# Antibody substitutions against an Rrf2 family transcriptional regulator

The target, an Rrf2 family transcriptional regulator from Synergistota: MAKVAGFSEATYIGLHAMVLIAQKNGERISIRDMAEAMCVSEAHLAKVVMRLAHTGLISTTRGPGGGAVLAKKPKEISFLDIVEAIEGPLENSNCVFGKSKCSHNECIFGDFLVKMTKEAKEWLRSKTLDGFLKKT

The starting Fv, numbered sequentially along each chain: VH: EVQLVESGGGLIQPGGSLRLSCAASGLDIDDYGMSWVRQAPGKGLEWVSVLYSAGDTYYAGSVKGRFTISRDNSKNTLYLQMNSLRAEDTAVYYCARLLPTTVFYVWGQGTTVTVSS VL: DIQMTQSPSSLSASVGDRVTITCRASQSTDFGLNWYQQKPGKAPKLLIYATDRLNSGVPSRFSGSGSGTDFTLTISSLQPEDFATYYCQQSDSDNRFTFGPGTKVDIK

Structure prediction before any mutation:
Amino acid sequence: MAKVAGFSEATYIGLHAMVLIAQKNGERISIRDMAEAMCVSEAHLAKVVMRLAHTGLISTTRGPGGGAVLAKKPKEISFLDIVEAIEGPLENSNCVFGKSKCSHNECIFGDFLVKMTKEAKEWLRSKTLDGFLKKT
Amino acid sequence: EVQLVESGGGLIQPGGSLRLSCAASGLDIDDYGMSWVRQAPGKGLEWVSVLYSAGDTYYAGSVKGRFTISRDNSKNTLYLQMNSLRAEDTAVYYCARLLPTTVFYVWGQGTTVTVSS
Amino acid sequence: DIQMTQSPSSLSASVGDRVTITCRASQSTDFGLNWYQQKPGKAPKLLIYATDRLNSGVPSRFSGSGSGTDFTLTISSLQPEDFATYYCQQSDSDNRFTFGPGTKVDIK
Repeated sequence: MAKVAGFSEATYIGLHAMVLIAQKNGERISIRDMAEAMCVSEAHLAKVVMRLAHTGLISTTRGPGGGAVLAKKPKEISFLDIVEAIEGPLENSNCVFGKSKCSHNECIFGDFLVKMTKEAKEWLRSKTLDGFLKKT
Repeated sequence: EVQLVESGGGLIQPGGSLRLSCAASGLDIDDYGMSWVRQAPGKGLEWVSVLYSAGDTYYAGSVKGRFTISRDNSKNTLYLQMNSLRAEDTAVYYCARLLPTTVFYVWGQGTTVTVSS
Repeated sequence: DIQMTQSPSSLSASVGDRVTITCRASQSTDFGLNWYQQKPGKAPKLLIYATDRLNSGVPSRFSGSGSGTDFTLTISSLQPEDFATYYCQQSDSDNRFTFGPGTKVDIK
């Protein structure tokens, strides 16, 4: 099924993982427990968790009693931060195909992709983990 | 196109004050963590301060209590107020946008501060 | 506070050479390591973030690797525009940012 936003599955896994970690309110949650709650493989989730850790959003501890916690305050972490940790920077103008794959000298979408990207960034910025904790 | 342009550098005597500005275009500074990084002549890079999107601020120990990072979202401008300046504060000061909270992704061209008598 | 060292502090190399620069952190952290290039009179520019992720527009001859306290930047075939100073950088959970002292790559 096609998705409107076009983000990778890793990005959706990352967003859900960050919400779960934030809901523990400072208590560690294991990769196994997150994978079970999210119905995803431990291997897939571990790769996403590593990327979130490497970009400074979470901290992890190995071994029994280990797991993930936030590395920043929930109010300091927006959904935009999480998406950009996984996807890299969201540019205000994106060409889906790149110039070498397009049959035209100009983008057939005009400024549509620029507007979509801007609106997506604004929405993602407006959502913080702190806000989600209060709504559940 | 994203640009960060620093200004406000100059020559100042020890104990003096300066305010640096960083005007942003192509991004909204309140969407991102913003930071100051400095480089003394012939030396390496040194982190100075960060202001995160939610408003939290952090400082290097060498400047804490003397420098204040702030922003004016209506002007899309980041500031560094530098008080009680010392000779060791002499450097080029760079403004940078973070990705997401730990990586200095976009840099300005810098503004030079010289502290000497 | 994390202390960073880089090795070597400087090197001379010829166009086409393979160049390896190492960075060592005083503490092990989950946080990845970032690499920046700086040419004289210019601002630094991000090359690699999160240890091994190449920034957009950076040539594929640059690569990063490592874990724990030991990290490596590799230039597989040095080009004339690669003569610069290279800095590693890491952060911690206390919102501190530390740069390595730099490695200067000069023409031989």

Every structure and binding effect described here is a computational prediction rather than a measurement.

## Round 1: VH D31V and VL A50P

Q: VH D31 in CDR-H1 forms a salt bridge with target R125, and VL A50 in CDR-L2 rests against target H54. Is the D31V/A50P variant predicted to bind worse than the parent sequence?

A: Yes, it is worse, and cannot be placed confidently on the target. Valine gives up the charge pairing and proline may strain the loop; either could be responsible.

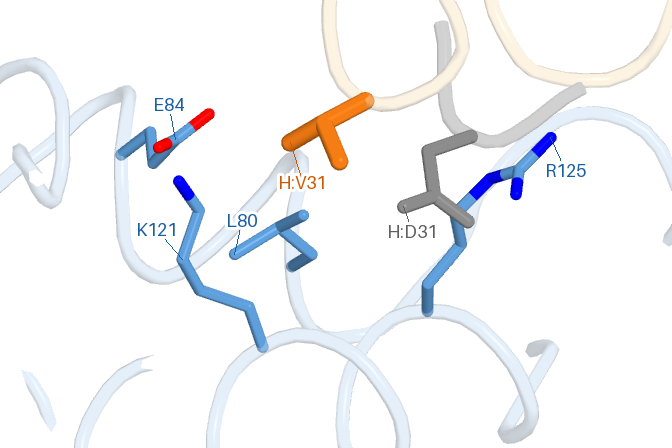
VH D31V near target K121 and R125, with the old side chain gray, the new one orange and target residues blue. Here and below, any dashes link polar atoms that lie close in one sampled model; the text goes by what most predictions agree on, which may be fewer bonds.

## Round 2: VH D30E

Q: VH D30 in CDR-H1 has no steady target contact. How does D30E change predicted affinity?

A: It probably lowers it. No reliable pose emerges, and the contacts do not explain why.

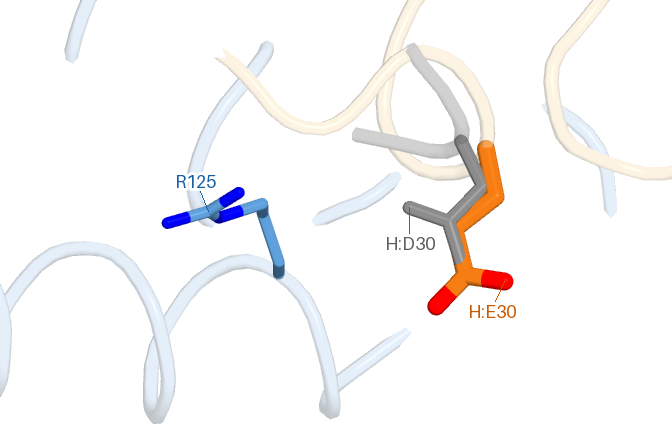
VH D30E near target R125.

## Round 3: VL G32Y

Q: VL G32 in CDR-L1 makes a backbone-to-backbone hydrogen bond with target H54. Gain, loss or no change from G32Y?

A: A predicted loss, with an uncertain pose. Backbones this close probably leave no room for a tyrosine ring.

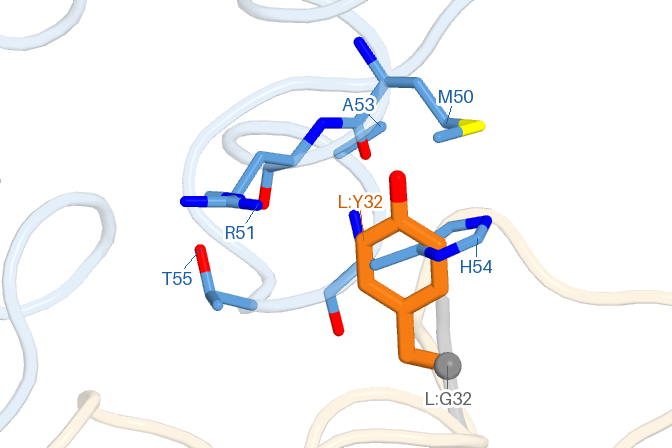
VL G32Y laid onto the earlier design's pose, near target A53, H54 and T55.

## Round 4: VH Y32L

Q: VH Y32 in CDR-H1 lies against target L80. Is the Y32L variant expected to bind worse than the parent sequence?

A: Yes, it is worse, and its placement is unresolved. Leucine is hydrophobic but may lack the ring's reach.

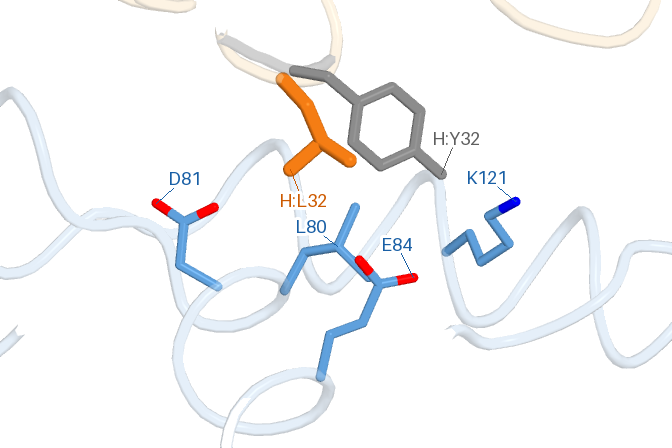
VH Y32L laid onto the earlier design's pose, near target L80, E84 and K121.

## Round 5: VL A50T/R53E

Q: In CDR-L2, VL A50 touches target H54. VL R53 lies against the like-charged target R51 and hydrogen-bonds to the target backbone at A85 and I86. How does A50T/R53E change modelled affinity?

A: It probably lowers it, leaving no dependable pose. Glutamate could complement R51 but cannot donate those hydrogen bonds, and threonine may crowd H54. Their effects cannot be separated.

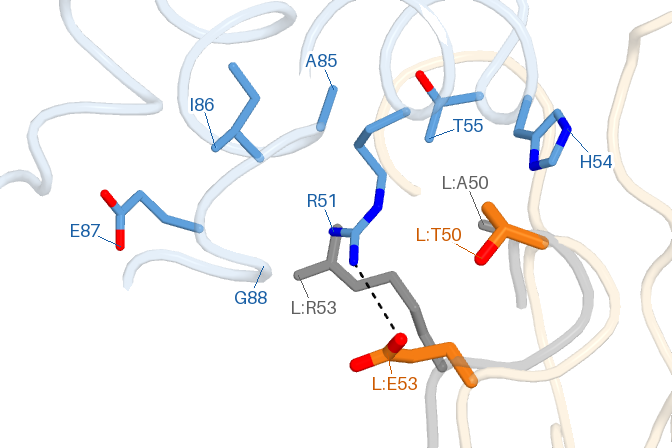
VL A50T/R53E near target R51, H54, A85 and I86.

## Round 6: VL Y49N

Q: The framework residue VL Y49 grazes target G88 and P89. Gain, loss or no change from Y49N?

A: A computed loss, without a trustworthy pose. Asparagine may be too short to fill the space beside this target loop.

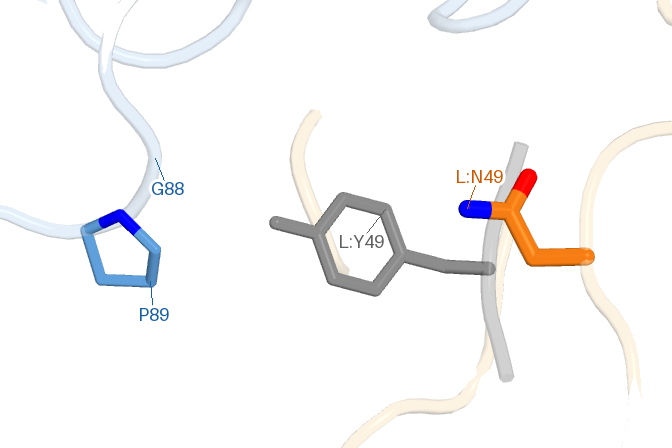
VL Y49N near target G88 and P89.

## Round 7: VH A54I/Y58I and VL D92R/N95D

Q: In CDR-H2, VH A54 touches target K75, and VH Y58 brushes target K73 and E76. In CDR-L3, VL D92 skims target K72 and VL N95 hydrogen-bonds to it. Is the A54I/Y58I/D92R/N95D variant predicted to bind worse than the parent sequence?

A: Yes, it is worse, and does not dock convincingly. Crowding at K75 or repulsion from K72 is plausible, but no substitution can be singled out.

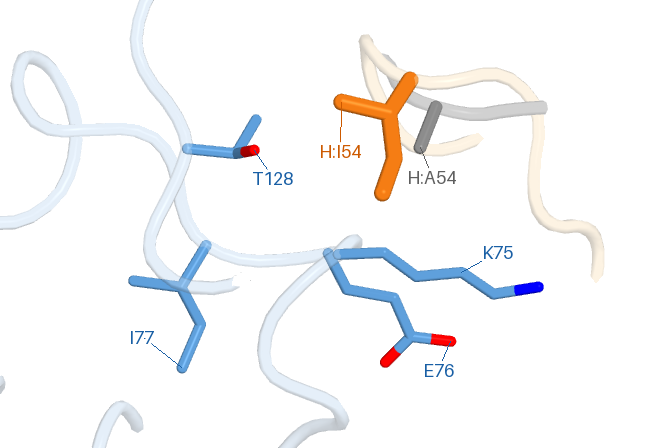
VH A54I near target K75 and E76.

## Round 8: VH S53R

Q: VH S53 in CDR-H2 makes no lasting target contact. How does S53R change predicted affinity?

A: It probably raises it greatly, and the variant becomes the parent sequence. The arginine meets target E76 and S78 and hydrogen-bonds to the backbone of target R125, despite their like charges. The backbones of VH R53, A54 and D56 also bond to E76. A longer side chain seems to bridge a gap and settle the loop.

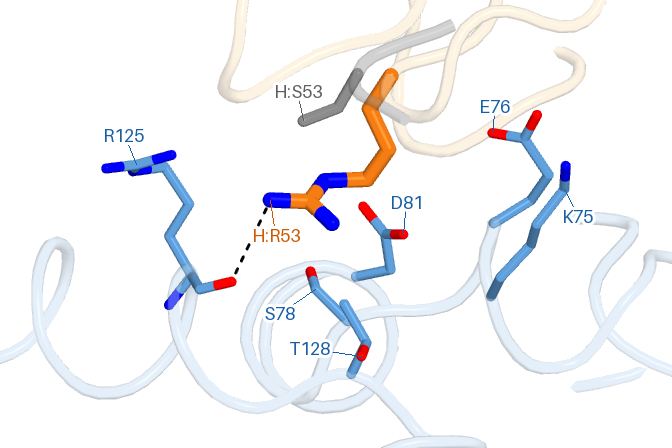
VH S53R near target E76, S78 and R125.

## Round 9: VH L99F

Q: VH L99 in CDR-H3 sits against target E84 and P89. Gain, loss or no change from L99F?

A: A predicted gain, which is carried forward. Phenylalanine keeps those contacts and adds target G88, although VH R97 loses its salt bridge to E84. The flat ring probably covers this glycine-proline surface more fully.

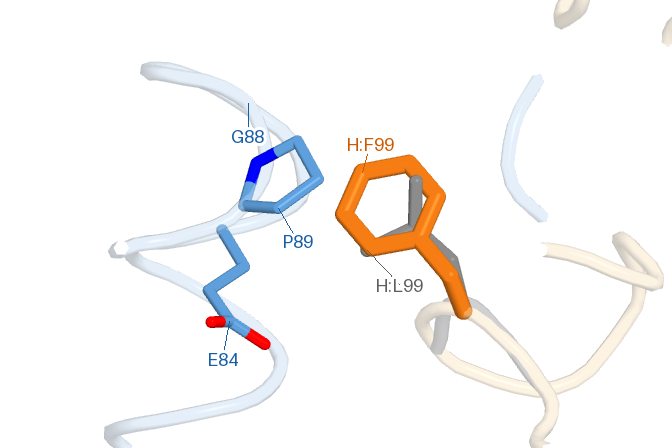
VH L99F near target E84, G88 and P89.

## Round 10: VH P100A/T101V and VL D30S/R53M

Q: In CDR-H3, VH P100 touches target T55, D81 and A85, and VH T101 touches target K72. VL D30 in CDR-L1 meets target S59 and bonds to the target's T60 backbone. VL R53 bonds to the target's A85 and I86 backbone, close to target R51. Is the P100A/T101V/D30S/R53M variant expected to bind worse than the parent sequence?

A: No, it is better, and all four substitutions are kept. VH A100 retains only A85, while VH V101 spreads across target L57, K72 and D81. VL S30 preserves the T60 bond, and VL M53 lies against R51. Added nonpolar contact and relief of charge repulsion may both help, but the credit belongs to the set.

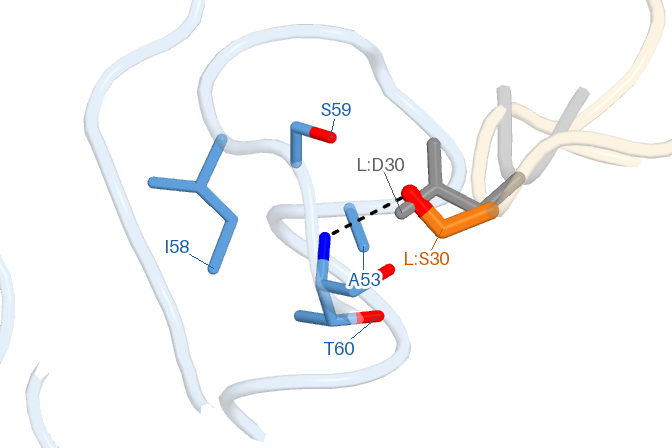
VL D30S near target S59 and T60.

## Round 11: VH Y32K/D56F/R97L/Y105W

Q: VH Y32 now only grazes target K121. VH D56 in CDR-H2 forms salt bridges with target K73 and K75. In CDR-H3, VH R97 pairs with target E91 and VH Y105 touches target P89. How does Y32K/D56F/R97L/Y105W change computed affinity?

A: It probably lowers it sharply, and the pose shifts. VH K32 pairs with target E84 and E91, F56 lies against target K75 and E76, W105 reaches P89 and E91, and L97 loses steady contact. These new interactions apparently fail to replace the old salt bridges and other lost CDR-H2 contacts, though no single cause is isolated.

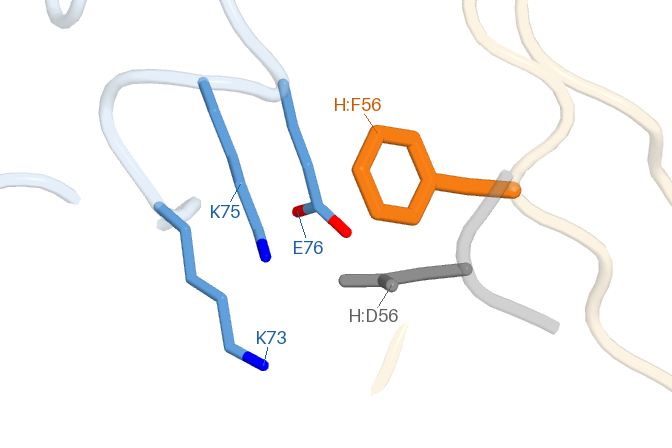
VH D56F near target K73, K75 and E76.

## Round 12: VH G33S and VL S93D

Q: VH G33 in CDR-H1 has no stable target contact, and VL S93 in CDR-L3 brushes target A71 and K72. Gain, loss or no change from G33S/S93D?

A: A modelled gain, and both join the parent sequence. VH S33 still has no steady contact, while VL D93 settles against A71. Elsewhere, VL T51 gains a hydrogen bond to target H54 and VH D31 a backbone bond to target R125, though VH R53 loses its bond to target E76. The benefit may come indirectly, through loop positioning.

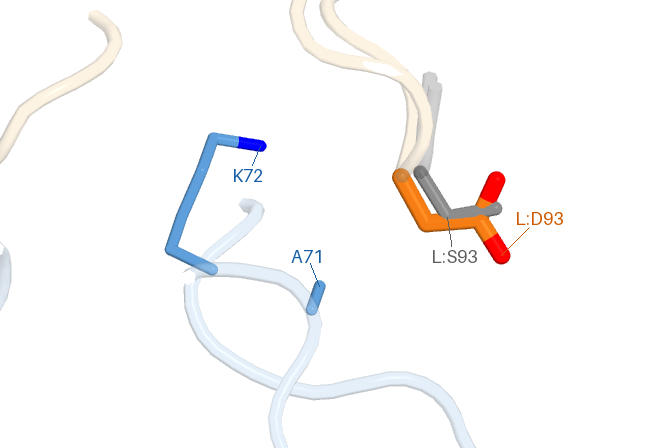
VL S93D near target A71 and K72.

## Round 13: VH T102A

Q: VH T102 in CDR-H3 hydrogen-bonds to the backbone of target T55 and touches target G56. Is the T102A variant predicted to bind worse than the parent sequence?

A: Yes, it is worse. Alanine only skims T55, and VL T51 loses its hold on target H54. The threonine hydroxyl probably anchors this part of the interface.

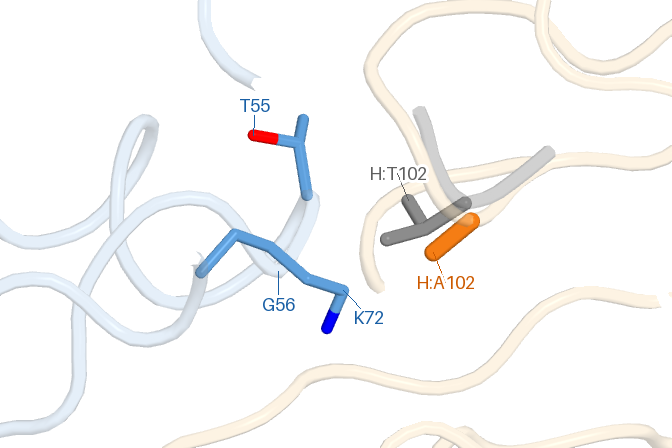
VH T102A near target T55 and G56.

## Round 14: VH F99I and VL F31H/Y49R/D92Y

Q: VH F99 covers target E84, G88 and P89, and VL F31 in CDR-L1 covers target G56, S59 and A71. VL Y49 bonds to the target's G88 backbone, and the VL D92 backbone bonds to target K72. How does F99I/F31H/Y49R/D92Y change expected affinity?

A: It probably leaves it about unchanged, so the parent sequence stays. VH I99 keeps only P89. VL H31 hydrogen-bonds to target S59 and the I58 backbone, VL R49 bonds to the target's A85 backbone, and VL Y92 keeps the K72 bond. New polar contacts may offset lost packing.

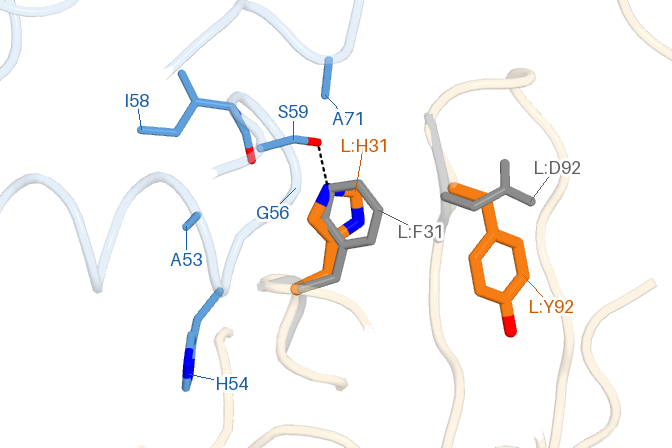
VL F31H/D92Y near target G56, I58, S59 and A71.

## Round 15: VL S30D/M53L

Q: VL S30 bonds to the backbone of target T60, and VL M53 rests against target R51. Gain, loss or no change from S30D/M53L?

A: A predicted loss. Aspartate still bonds to T60 and leucine still meets R51, but VL T51 parts from target H54 and VL D93 from target A71. The added charge or the branched side chain may displace the neighbouring loops.

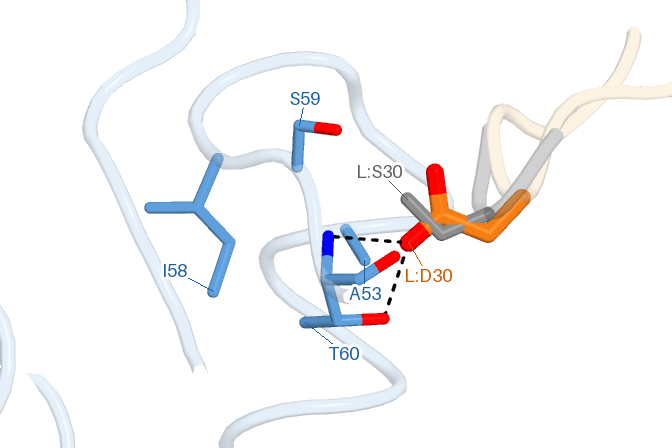
VL S30D near target S59 and T60.

## Round 16: VH R53E

Q: VH R53 lies along target R125 and bonds to its backbone. Is the R53E variant computed to bind worse than the parent sequence?

A: No, it is about equivalent, and arginine stays. Glutamate forms a salt bridge with R125 but approaches the like-charged target D81, while VH D56 loses its pairing with target K73. Since either charge serves, reach probably matters more than sign.

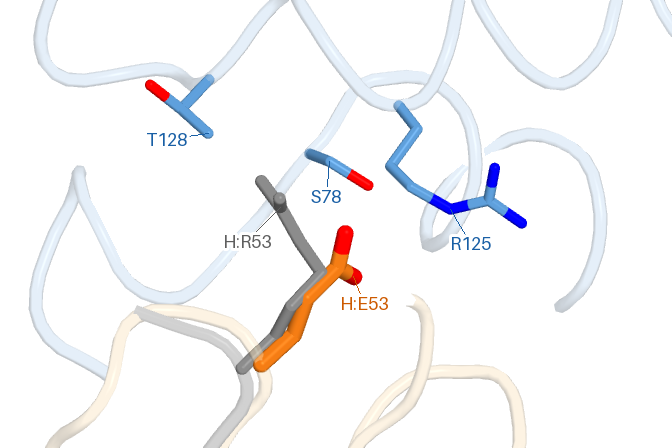
VH R53E near target S78, R125 and T128.

## The final design

The best design comes from round 12 and carries VH G33S/S53R/L99F/P100A/T101V and VL D30S/R53M/S93D. It has a confidently modelled interface and is predicted to bind far better than the starting Fv.

Its sequence: VH: EVQLVESGGGLIQPGGSLRLSCAASGLDIDDYSMSWVRQAPGKGLEWVSVLYRAGDTYYAGSVKGRFTISRDNSKNTLYLQMNSLRAEDTAVYYCARLFAVTVFYVWGQGTTVTVSS VL: DIQMTQSPSSLSASVGDRVTITCRASQSTSFGLNWYQQKPGKAPKLLIYATDMLNSGVPSRFSGSGSGTDFTLTISSLQPEDFATYYCQQSDDDNRFTFGPGTKVDIK

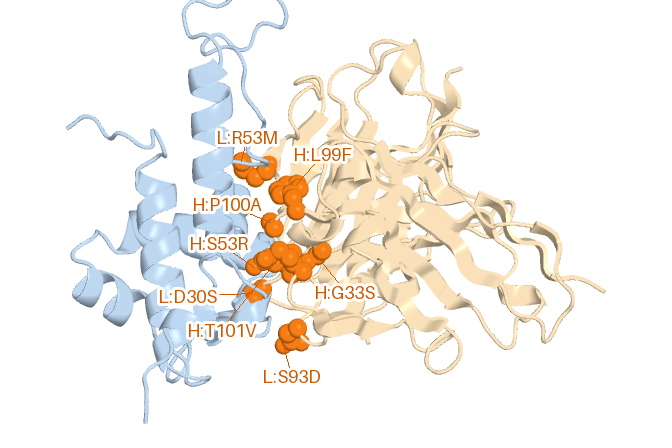
The final complex, with the target pale blue, the binder pale orange and side chains that differ from the start as orange spheres.

## What this target wants

The predictions favor a long, polar side chain at VH 53 that reaches target R125, a phenylalanine ring at VH 99 over target E84, G88 and P89, and a hydroxyl at VH 102 for the target's T55 backbone. Single substitutions support each of these.

With support only from combined changes, they favor acids at VH 31 and VH 56, facing target R125 and K73/K75. The same holds for alanine and valine at VH 100 and 101, serine at VL 30 beside target T60, methionine at VL 53 against target R51, and VH S33 together with VL D93.

They disfavor bulk at VL 32, where the backbone meets target H54, and both variants that replace the neighbouring VL A50 fare worse. Shortening VH Y32 to leucine or VL Y49 to asparagine is also predicted to weaken binding, as is even the conservative VH D30E.